# Mutating a minibinder against an S-layer associated endoglucanase

The target is the S-layer associated multidomain endoglucanase of *Caldanaerobius polysaccharolyticus*.

Target sequence: GSHMVNMVSNPGFEDGLDSWQDWQQDMSAVPEAAHNGALGLKIGGGKAAGGGQDIPLKPNTTYILGAWAKFDSKPAGTFDVVVQYHLKDANNTYVQHILNFNETDWTYKQLLFTTPDVFGSTPQLALWKGDTSKANLYVDDVYLVEV

Starting binder sequence: MRKLLASAEENGVSLKLYKDGDSYEVEFEIENPEDYLLFKSFPTGGKSDKSFPVKSEEEAASKMAFASHQKDFSEDLRKVIKAFVDKIEEVIEQ

Folding the sequences together gives this model.
């Protein structure tokens, strides 16, 4: 049903990095990255970096993926908020639902997606700054909500 | 004539970054069939059996770093992808 339950654990980073994997050791929960609340997530500039969490989702279900993000200076590439998994088909088809950000002002983006009948893997929510410039990435309030 | 810029090979996985003029290409050989299908699907959308283009060493490193955190890949594949990223980053730093 129409539950307003956010599937993301610690979605506003108010509990620091609890529940978030930090793959390149470039993530920190800091006040300057807050859109709402006291803290948001900073992913440091200079190389591609990020993290994520694994989030089991229901099959045949529509979700909204959303987030607030900005860079502190003009990037050369993007920051991506991604839900990804593979299908259970002959080719192990990999599916990605991607929000791309390159803005320097706080920007909200969202998309809707519908999950498959059968998952080949547990979905992963990734916060991936593919940009390699010196710009720092700020992200806050990551939503993954059943419609 | 293309130049080999970086490579990592172990456990039935071979990843190589080539430069040919202004073009870059990641070439892959993966013996494990499940890993092959997953890896091929991830960076190429299933369109190429052995390679995919990238725009730069930085893009190669970025794509492969992200791939190294795909939990559905075997540990052997992830290990080689991470080693490959390290080799590419050495090239960028030169």
């Amino acid at each position: 049903g129409s539950h307003m339950v956010n599937m993301v654990s610690n979605p506003g980073f108010e509990d620091g990095l609890d529940s978030w994997q930090d793959w390149q050791q470039d993530m920190s929960a800091v006040p300057e990255a807050a859109h709402n609340g006291a803290l948001g997530l900073k992913i440091g500039g200079g190389k591609a970096a990020g993290g994520g969490q694994d989030i089991p989702l229901k099959p045949n279900t529509t979700y909204i993926l959303g987030a607030w993000a900005k860079f502190d200076s003009k990037p050369a590439g993007t920051f991506d908020v991604v839900v990804q998994y593979h299908l259970k088909d002959a080719n192990n088809t990999y599916v990605q639902h991607i929000l791309n950000f390159n803005e320097t002002d706080w920007t909200y983006k969202q998309l809707l997606f519908t999950t498959p009948d059968v998952f080949g893997s547990t979905p992963q929510l990734a916060l991936w700054k593919g940009d390699t410039s010196k710009a720092n990435l700020y992200v806050d309030d990551v939503y993954l909500v059943e419609v | 004539m293309r130049k080999l810029l970086a490579s990592a090979e172990e456990n039935g996985v071979s990843l190589k970054l080539y430069k040919d003029g202004d073009s870059y290409e990641v070439e892959f050989e993966i013996e494990n069939p499940e890993d092959y299908l997953l890896f091929k699907s991830f960076p190429t959308g299933g369109k190429s059996d052995k390679s995919f283009p990238v725009k730069s060493e930085e893009e190669a490193a970025s794509k492969m770093a992200f791939a190294s955190h795909q939990k559905d890949f075997s540990e052997d594949l992830r290990k080689v992808i991470k080693a490959f990223v390290d080799k590419i980053e050495e090239v960028i730093e030169q």

Every structure and every change in binding described here is a computed prediction, not a measurement.

## K71->N

With the starting design as the reference, what does K71->N do in a binder loop?

Predicted affinity stays about the same, so the reference is unchanged. The lysine rests against target D54, whereas the asparagine hydrogen-bonds to it. Meanwhile binder S41 loses its hydrogen bond to the backbone of target Y94, and the gain and loss may cancel.

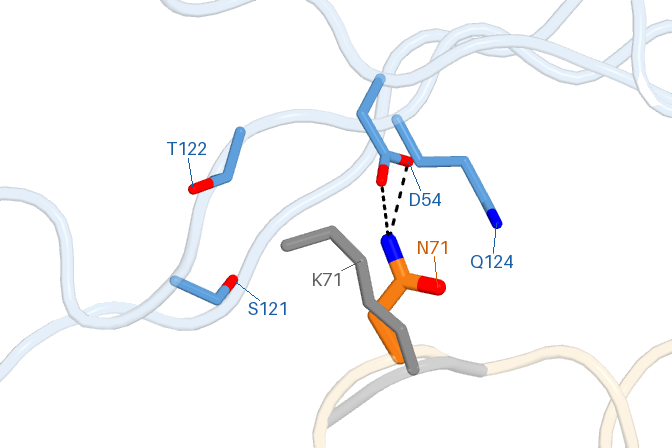
K71->N near target D54, S121, T122 and Q124, with the old side chain gray, the new one orange and target residues blue. These views use one predicted model apiece and draw its polar contacts as dashes; the text counts only contacts that most of the models share.

## Y36->K + Q70->M + D72->W

What happens with Y36->K + Q70->M + D72->W, which alters helix 1 and the same loop?

Predicted affinity increases, and this mutant becomes the reference. Binder D72 touches target H86 and hydrogen-bonds to S121. The tryptophan replacing it spreads across target Q84, Y85, H86, Y94 and S121 and hydrogen-bonds to H86. Binder M70 stays against target Y94 but gives up the glutamine's hydrogen bonds to Q84 and Y94, while position 36 has no lasting contact in either form. The broad indole ring is a plausible source of the gain, though the mutations are not tested separately.

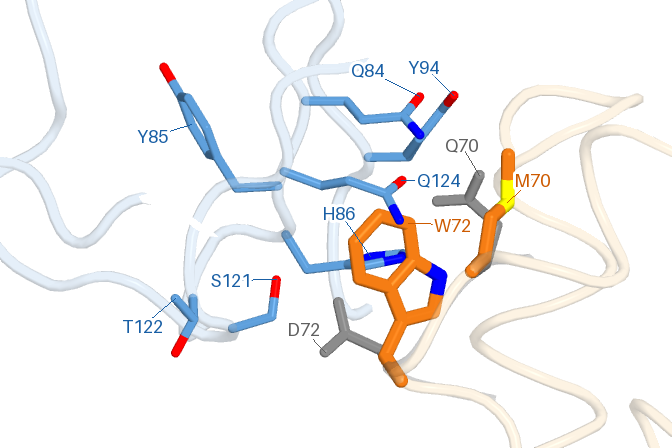
Q70->M + D72->W among target Q84, Y85, H86, Y94 and S121.

## E58->D

Does E58->D, which shortens an acidic side chain in helix 2, matter?

It makes little difference to predicted affinity and is not kept. Both side chains lie against target T132, so this contact seems to tolerate either length.

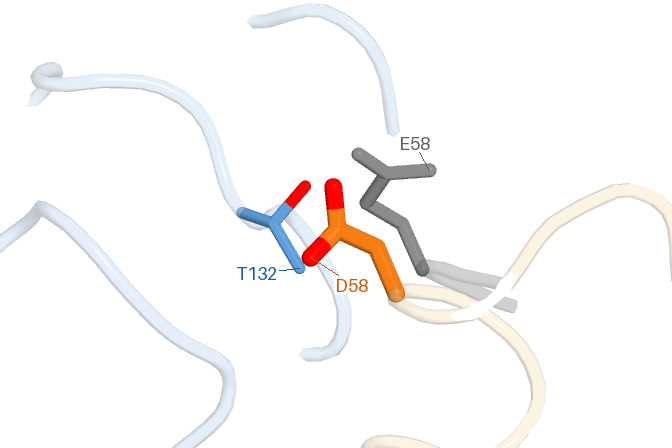
E58->D beside target T132.

## F66->N

How does the binder respond to F66->N in helix 2?

Predicted affinity decreases sharply. The phenylalanine nestles among target W23, Q84, A126 and W128, but the asparagine reaches only W128. A small polar amide is probably a poor substitute for a ring that fills this largely hydrophobic site.

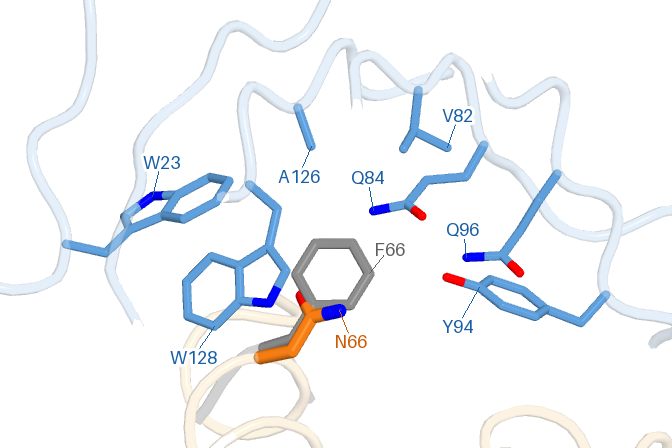
F66->N among target W23, Q84, A126 and W128.

## F42->H

What comes of exchanging one ring for another in helix 1 with F42->H?

The result is a decrease in predicted affinity, and F42 stays. Either ring lies against target Y94, so the contacts alone do not explain the loss. The tyrosine may favor the more hydrophobic partner.

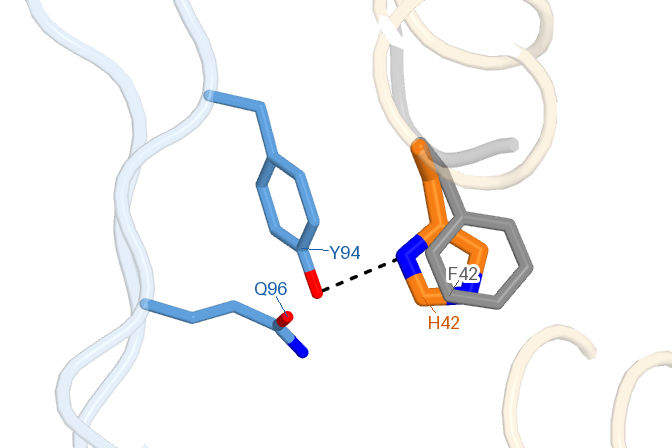
F42->H beside target Y94 and Q96.

## L38->A + S41->I + F66->L

How does L38->A + S41->I + F66->L, spanning helices 1 and 2, fare?

Predicted affinity decreases greatly, and the mutant cannot be placed reliably on the target. In the reference, binder L38 leans on target H86 and N92, binder S41 only grazes the surface, and binder F66 fills the site by target W23 and W128. Losing that ring is a likely contributor, given F66->N, but the other mutations may share the blame.

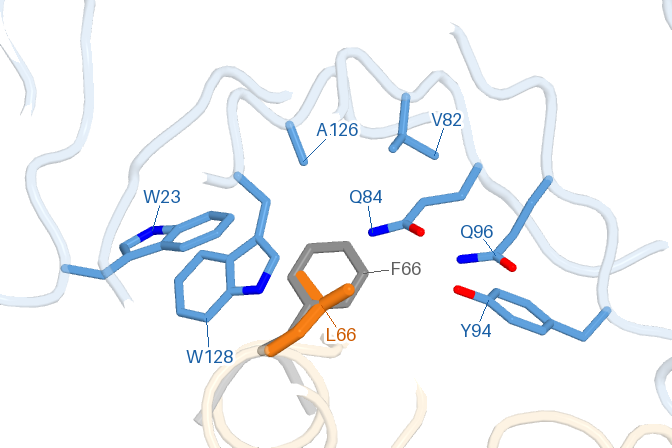
F66->L near target W23, Q84, A126 and W128.

## L38->F + F42->V + K71->E

What is the effect of L38->F + F42->V + K71->E, in helix 1 and the loop?

There is a large decrease in predicted affinity. Binder F38 still meets target H86 and N92, but V42 hardly reaches target Y94. At position 71, the reference's salt bridge to target D54 gives way to neighboring negative charges. Binder S62 also loses its hydrogen bond to the target G130 backbone, and binder M70 comes off target Y94. Repulsion and poorer coverage of the tyrosine could both contribute.

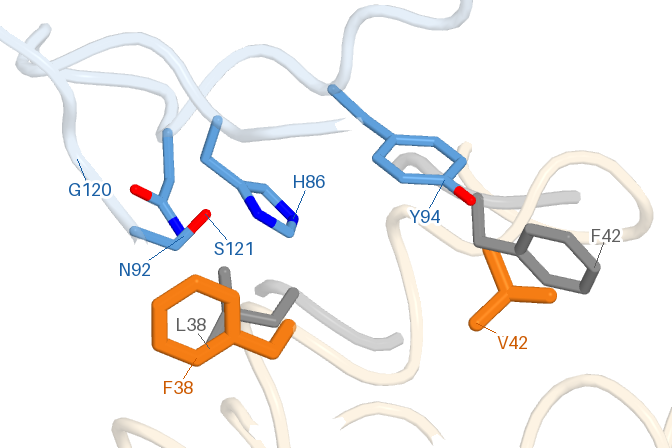
L38->F + F42->V near target H86, N92 and Y94.

## A65->M

What does a longer side chain in helix 2, A65->M, bring?

Predicted affinity decreases, so the alanine remains. It sits against target W128, and methionine keeps that contact while adding target Q24. The extra contact does not account for the loss; perhaps a long, flexible chain is costly to fit here.

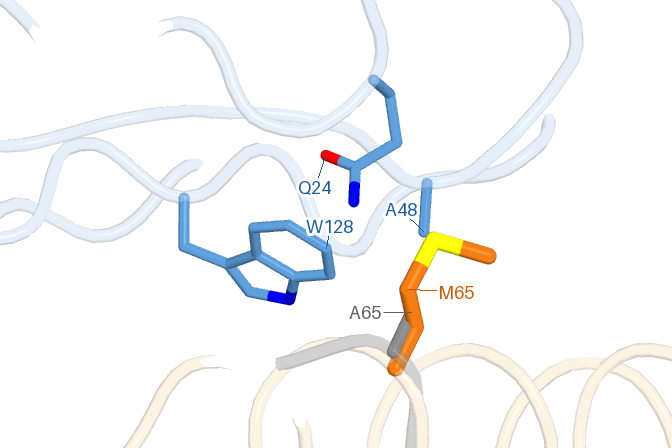
A65->M near target Q24, A48 and W128.

## W72->L

How does W72->L in the loop affect the design?

A steep decrease in predicted affinity follows, and the model gives no dependable bound arrangement. Leucine is hydrophobic, but it cannot make the tryptophan's hydrogen bond to target H86 and offers less surface to target Q84, Y85, Y94 and S121. This single mutation suggests that the site needs more than hydrophobicity.

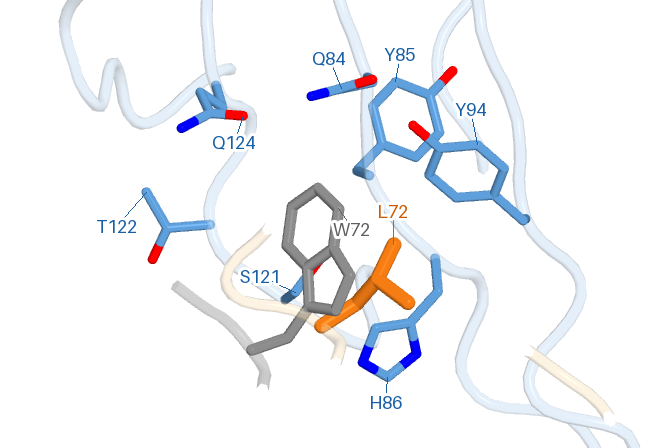
W72->L among target Q84, Y85, H86, Y94 and S121.

## L37->E + W72->E + K79->R

What follows from L37->E + W72->E + K79->R, in helix 1, the loop and helix 3?

Predicted affinity decreases by a wide margin, and the binder's position becomes uncertain. In the reference, binder L37 lies against target N91 and N92, while binder K79 makes no consistent contact. Removing W72 from its patch around target H86 might be enough to explain the result, judging by W72->L, but its share is not isolated.

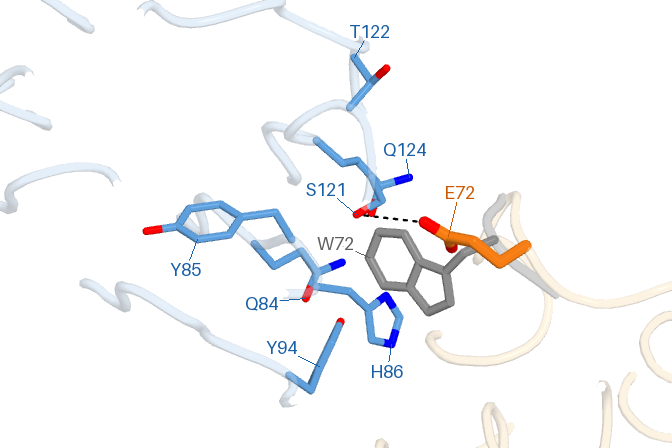
W72->E among target Q84, Y85, H86, Y94 and S121.

## L38->N

What happens when L38->N puts a polar side chain into helix 1?

Predicted affinity is essentially unchanged, and the reference keeps L38. The leucine contacts target H86 and N92; the asparagine stays against H86 and hydrogen-bonds to N92. Binder E34 also gains a hydrogen bond to target N92, and binder S41 gains one to that residue's backbone. These polar interactions may compensate for the lost hydrophobic surface.

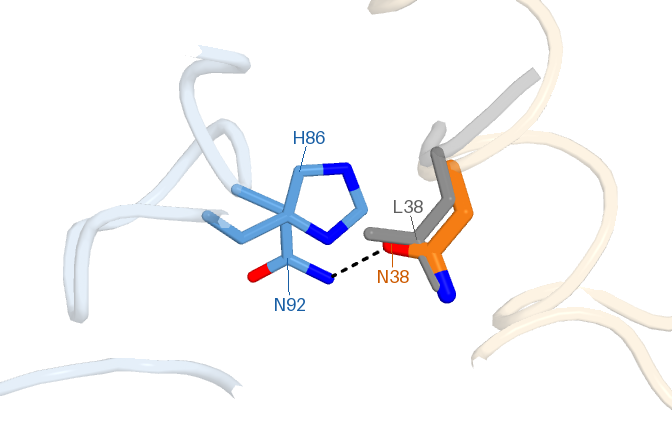
L38->N beside target H86 and N92.

## L38->A

And what does L38->A do at the same position?

Here predicted affinity decreases. Alanine only brushes target H86 and N92, where leucine sits firmly. Taken with L38->N, this suggests that reaching those residues matters more than being hydrophobic.

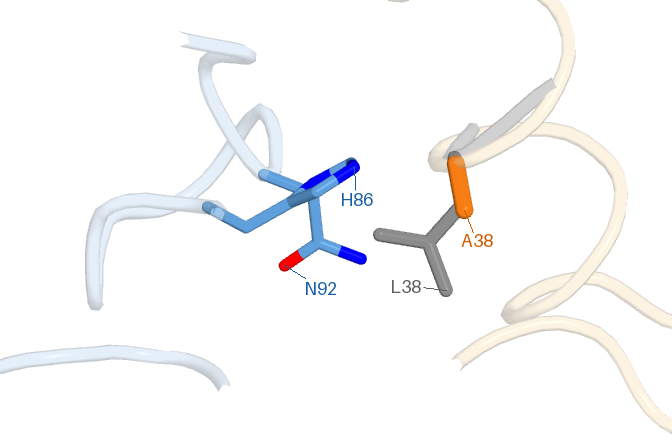
L38->A beside target H86 and N92.

## K71->Y

How does an aromatic residue in the loop, K71->Y, compare with the reference?

The mutation decreases predicted affinity. Tyrosine lies against target D54 and T122 and hydrogen-bonds to the T122 backbone, but the lysine's salt bridge to D54 is gone. The new contacts apparently do not make up for leaving that aspartate without a polar partner at this position.

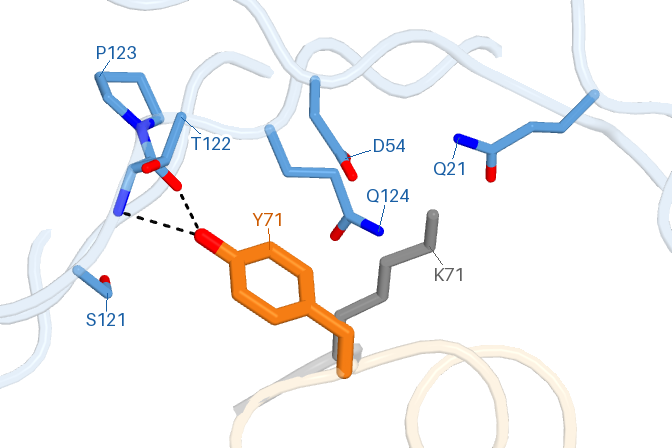
K71->Y near target D54, T122 and Q124.

## L37->A + S41->N + F66->V

What results from L37->A + S41->N + F66->V in helices 1 and 2?

Predicted affinity decreases strongly, with no trustworthy model of the complex. Alanine shortens the side chain that meets target N91 and N92, and asparagine replaces a serine in only glancing contact. Valine is probably too small to span target W23 and W128 as phenylalanine does. That fits the other F66 mutants, though the effects cannot be separated here.

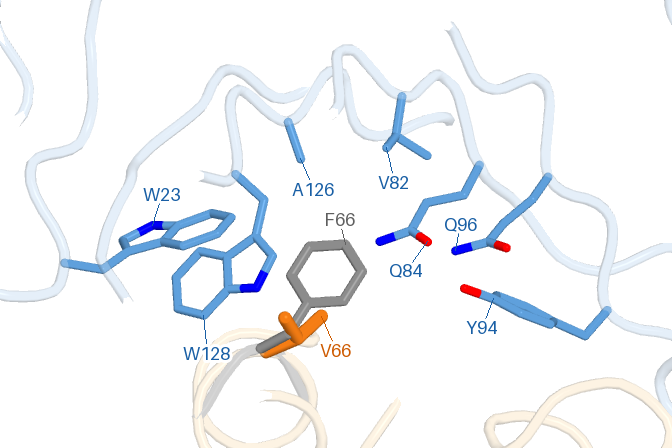
F66->V, with the mutant laid onto the earlier design's pose, near target W23, Q84, A126 and W128.

## K71->N

What does K71->N do now that binder M70 and W72 flank it?

This time predicted affinity increases, making the mutant the new reference. Asparagine trades the salt bridge with target D54 for a hydrogen bond, stays against that residue, and also hydrogen-bonds to the target T122 backbone. Binder H69 loses its hydrogen bond to target Q24. The T122 bond is absent when the same mutation is made in the starting design, so the altered loop may position the amide to engage D54 and T122 together.

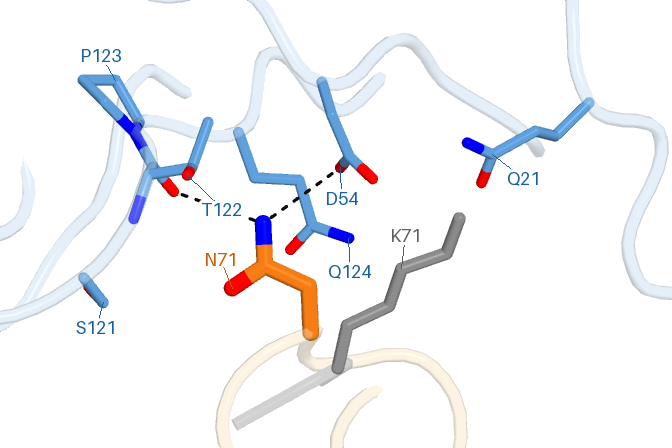
K71->N near target D54, T122 and Q124.

## I81->L

Does I81->L, a swap of isomers in helix 3, have any effect?

It increases predicted affinity and is carried into the reference. Neither residue makes sustained contact with the target, so the interface offers no direct explanation. A change in the binder's own packing is one possibility.

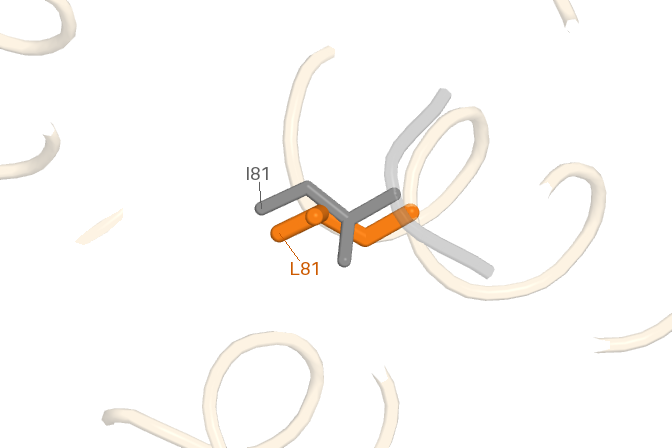
I81->L, with no target residue near enough to be drawn.

## E10->G + E29->D + E58->D

How does the design respond to E10->G + E29->D + E58->D, in strand 1, strand 3 and helix 2?

Predicted affinity holds roughly steady, and the mutations are not adopted. Binder positions 10 and 29 have no persistent target contact before or after. Position 58 touches target T132 with either acid, as in the single mutant.

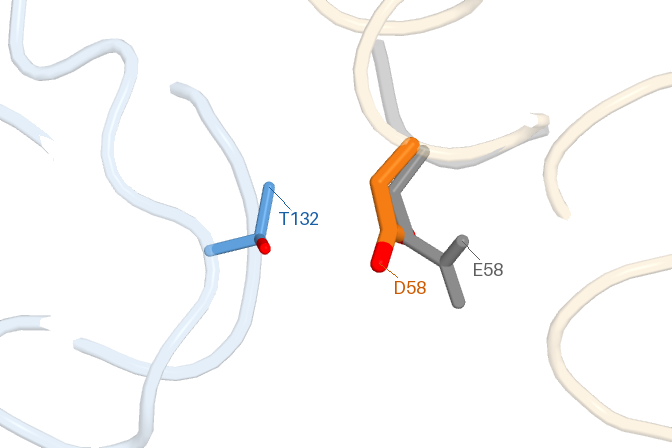
E58->D beside target T132.

## N71->K

What happens when N71->K returns lysine to the loop?

Predicted affinity decreases, so N71 stays. The salt bridge to target D54 returns, as does the hydrogen bond from binder H69 to target Q24, but the asparagine's hydrogen bonds to target D54 and the T122 backbone disappear. This supports the inference that, in this loop, bonding to both is worth more than the charge pair.

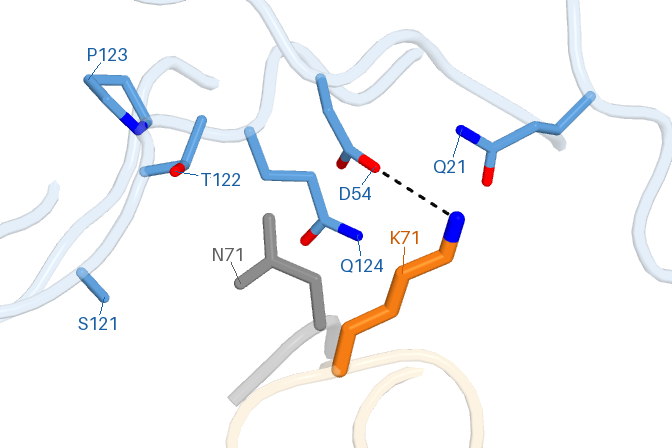
N71->K near target D54, T122 and Q124.

## Y36->K + Q70->M + K71->N + D72->W + I81->L

The best design carries these five mutations. Its predicted affinity is greatly increased over the start, and its interface is modelled with confidence.

Final binder sequence: MRKLLASAEENGVSLKLYKDGDSYEVEFEIENPEDKLLFKSFPTGGKSDKSFPVKSEEEAASKMAFASHMNWFSEDLRKVLKAFVDKIEEVIEQ

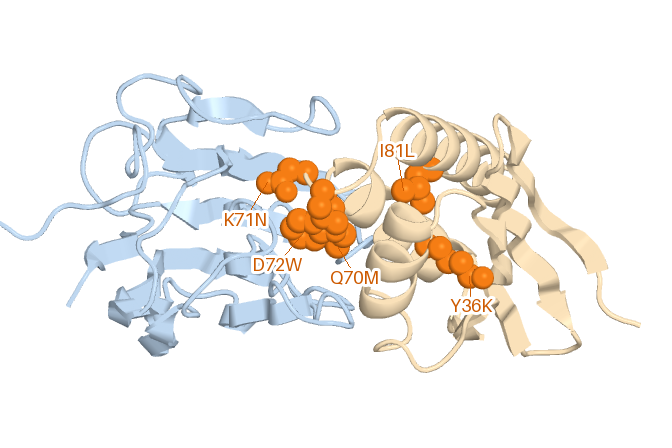
The whole final complex, with the target pale blue, the binder pale orange and side chains that differ from the start as orange spheres.

The predictions favor a binder anchored by two aromatic residues: F66 in the site lined by target W23, Q84, A126 and W128, and W72 across the patch around target H86 and Y94. Next to them, they favor phenylalanine at binder position 42 against target Y94, a small residue at 65 against target W128, and a side chain at 38 that reaches target H86 and N92, whether leucine or asparagine. With M70 and W72 in place, asparagine is preferred at 71, where it hydrogen-bonds to target D54 and the T122 backbone. Either acid serves at binder position 58, and leucine is favored at 81 for reasons the contacts do not reveal.

Above all, the predictions argue against replacing either anchor with a smaller side chain. They also disfavor histidine at 42, alanine at 38, methionine at 65 and tyrosine at 71. A negative charge beside target D54 is probably best avoided too, although it is tested only alongside other mutations.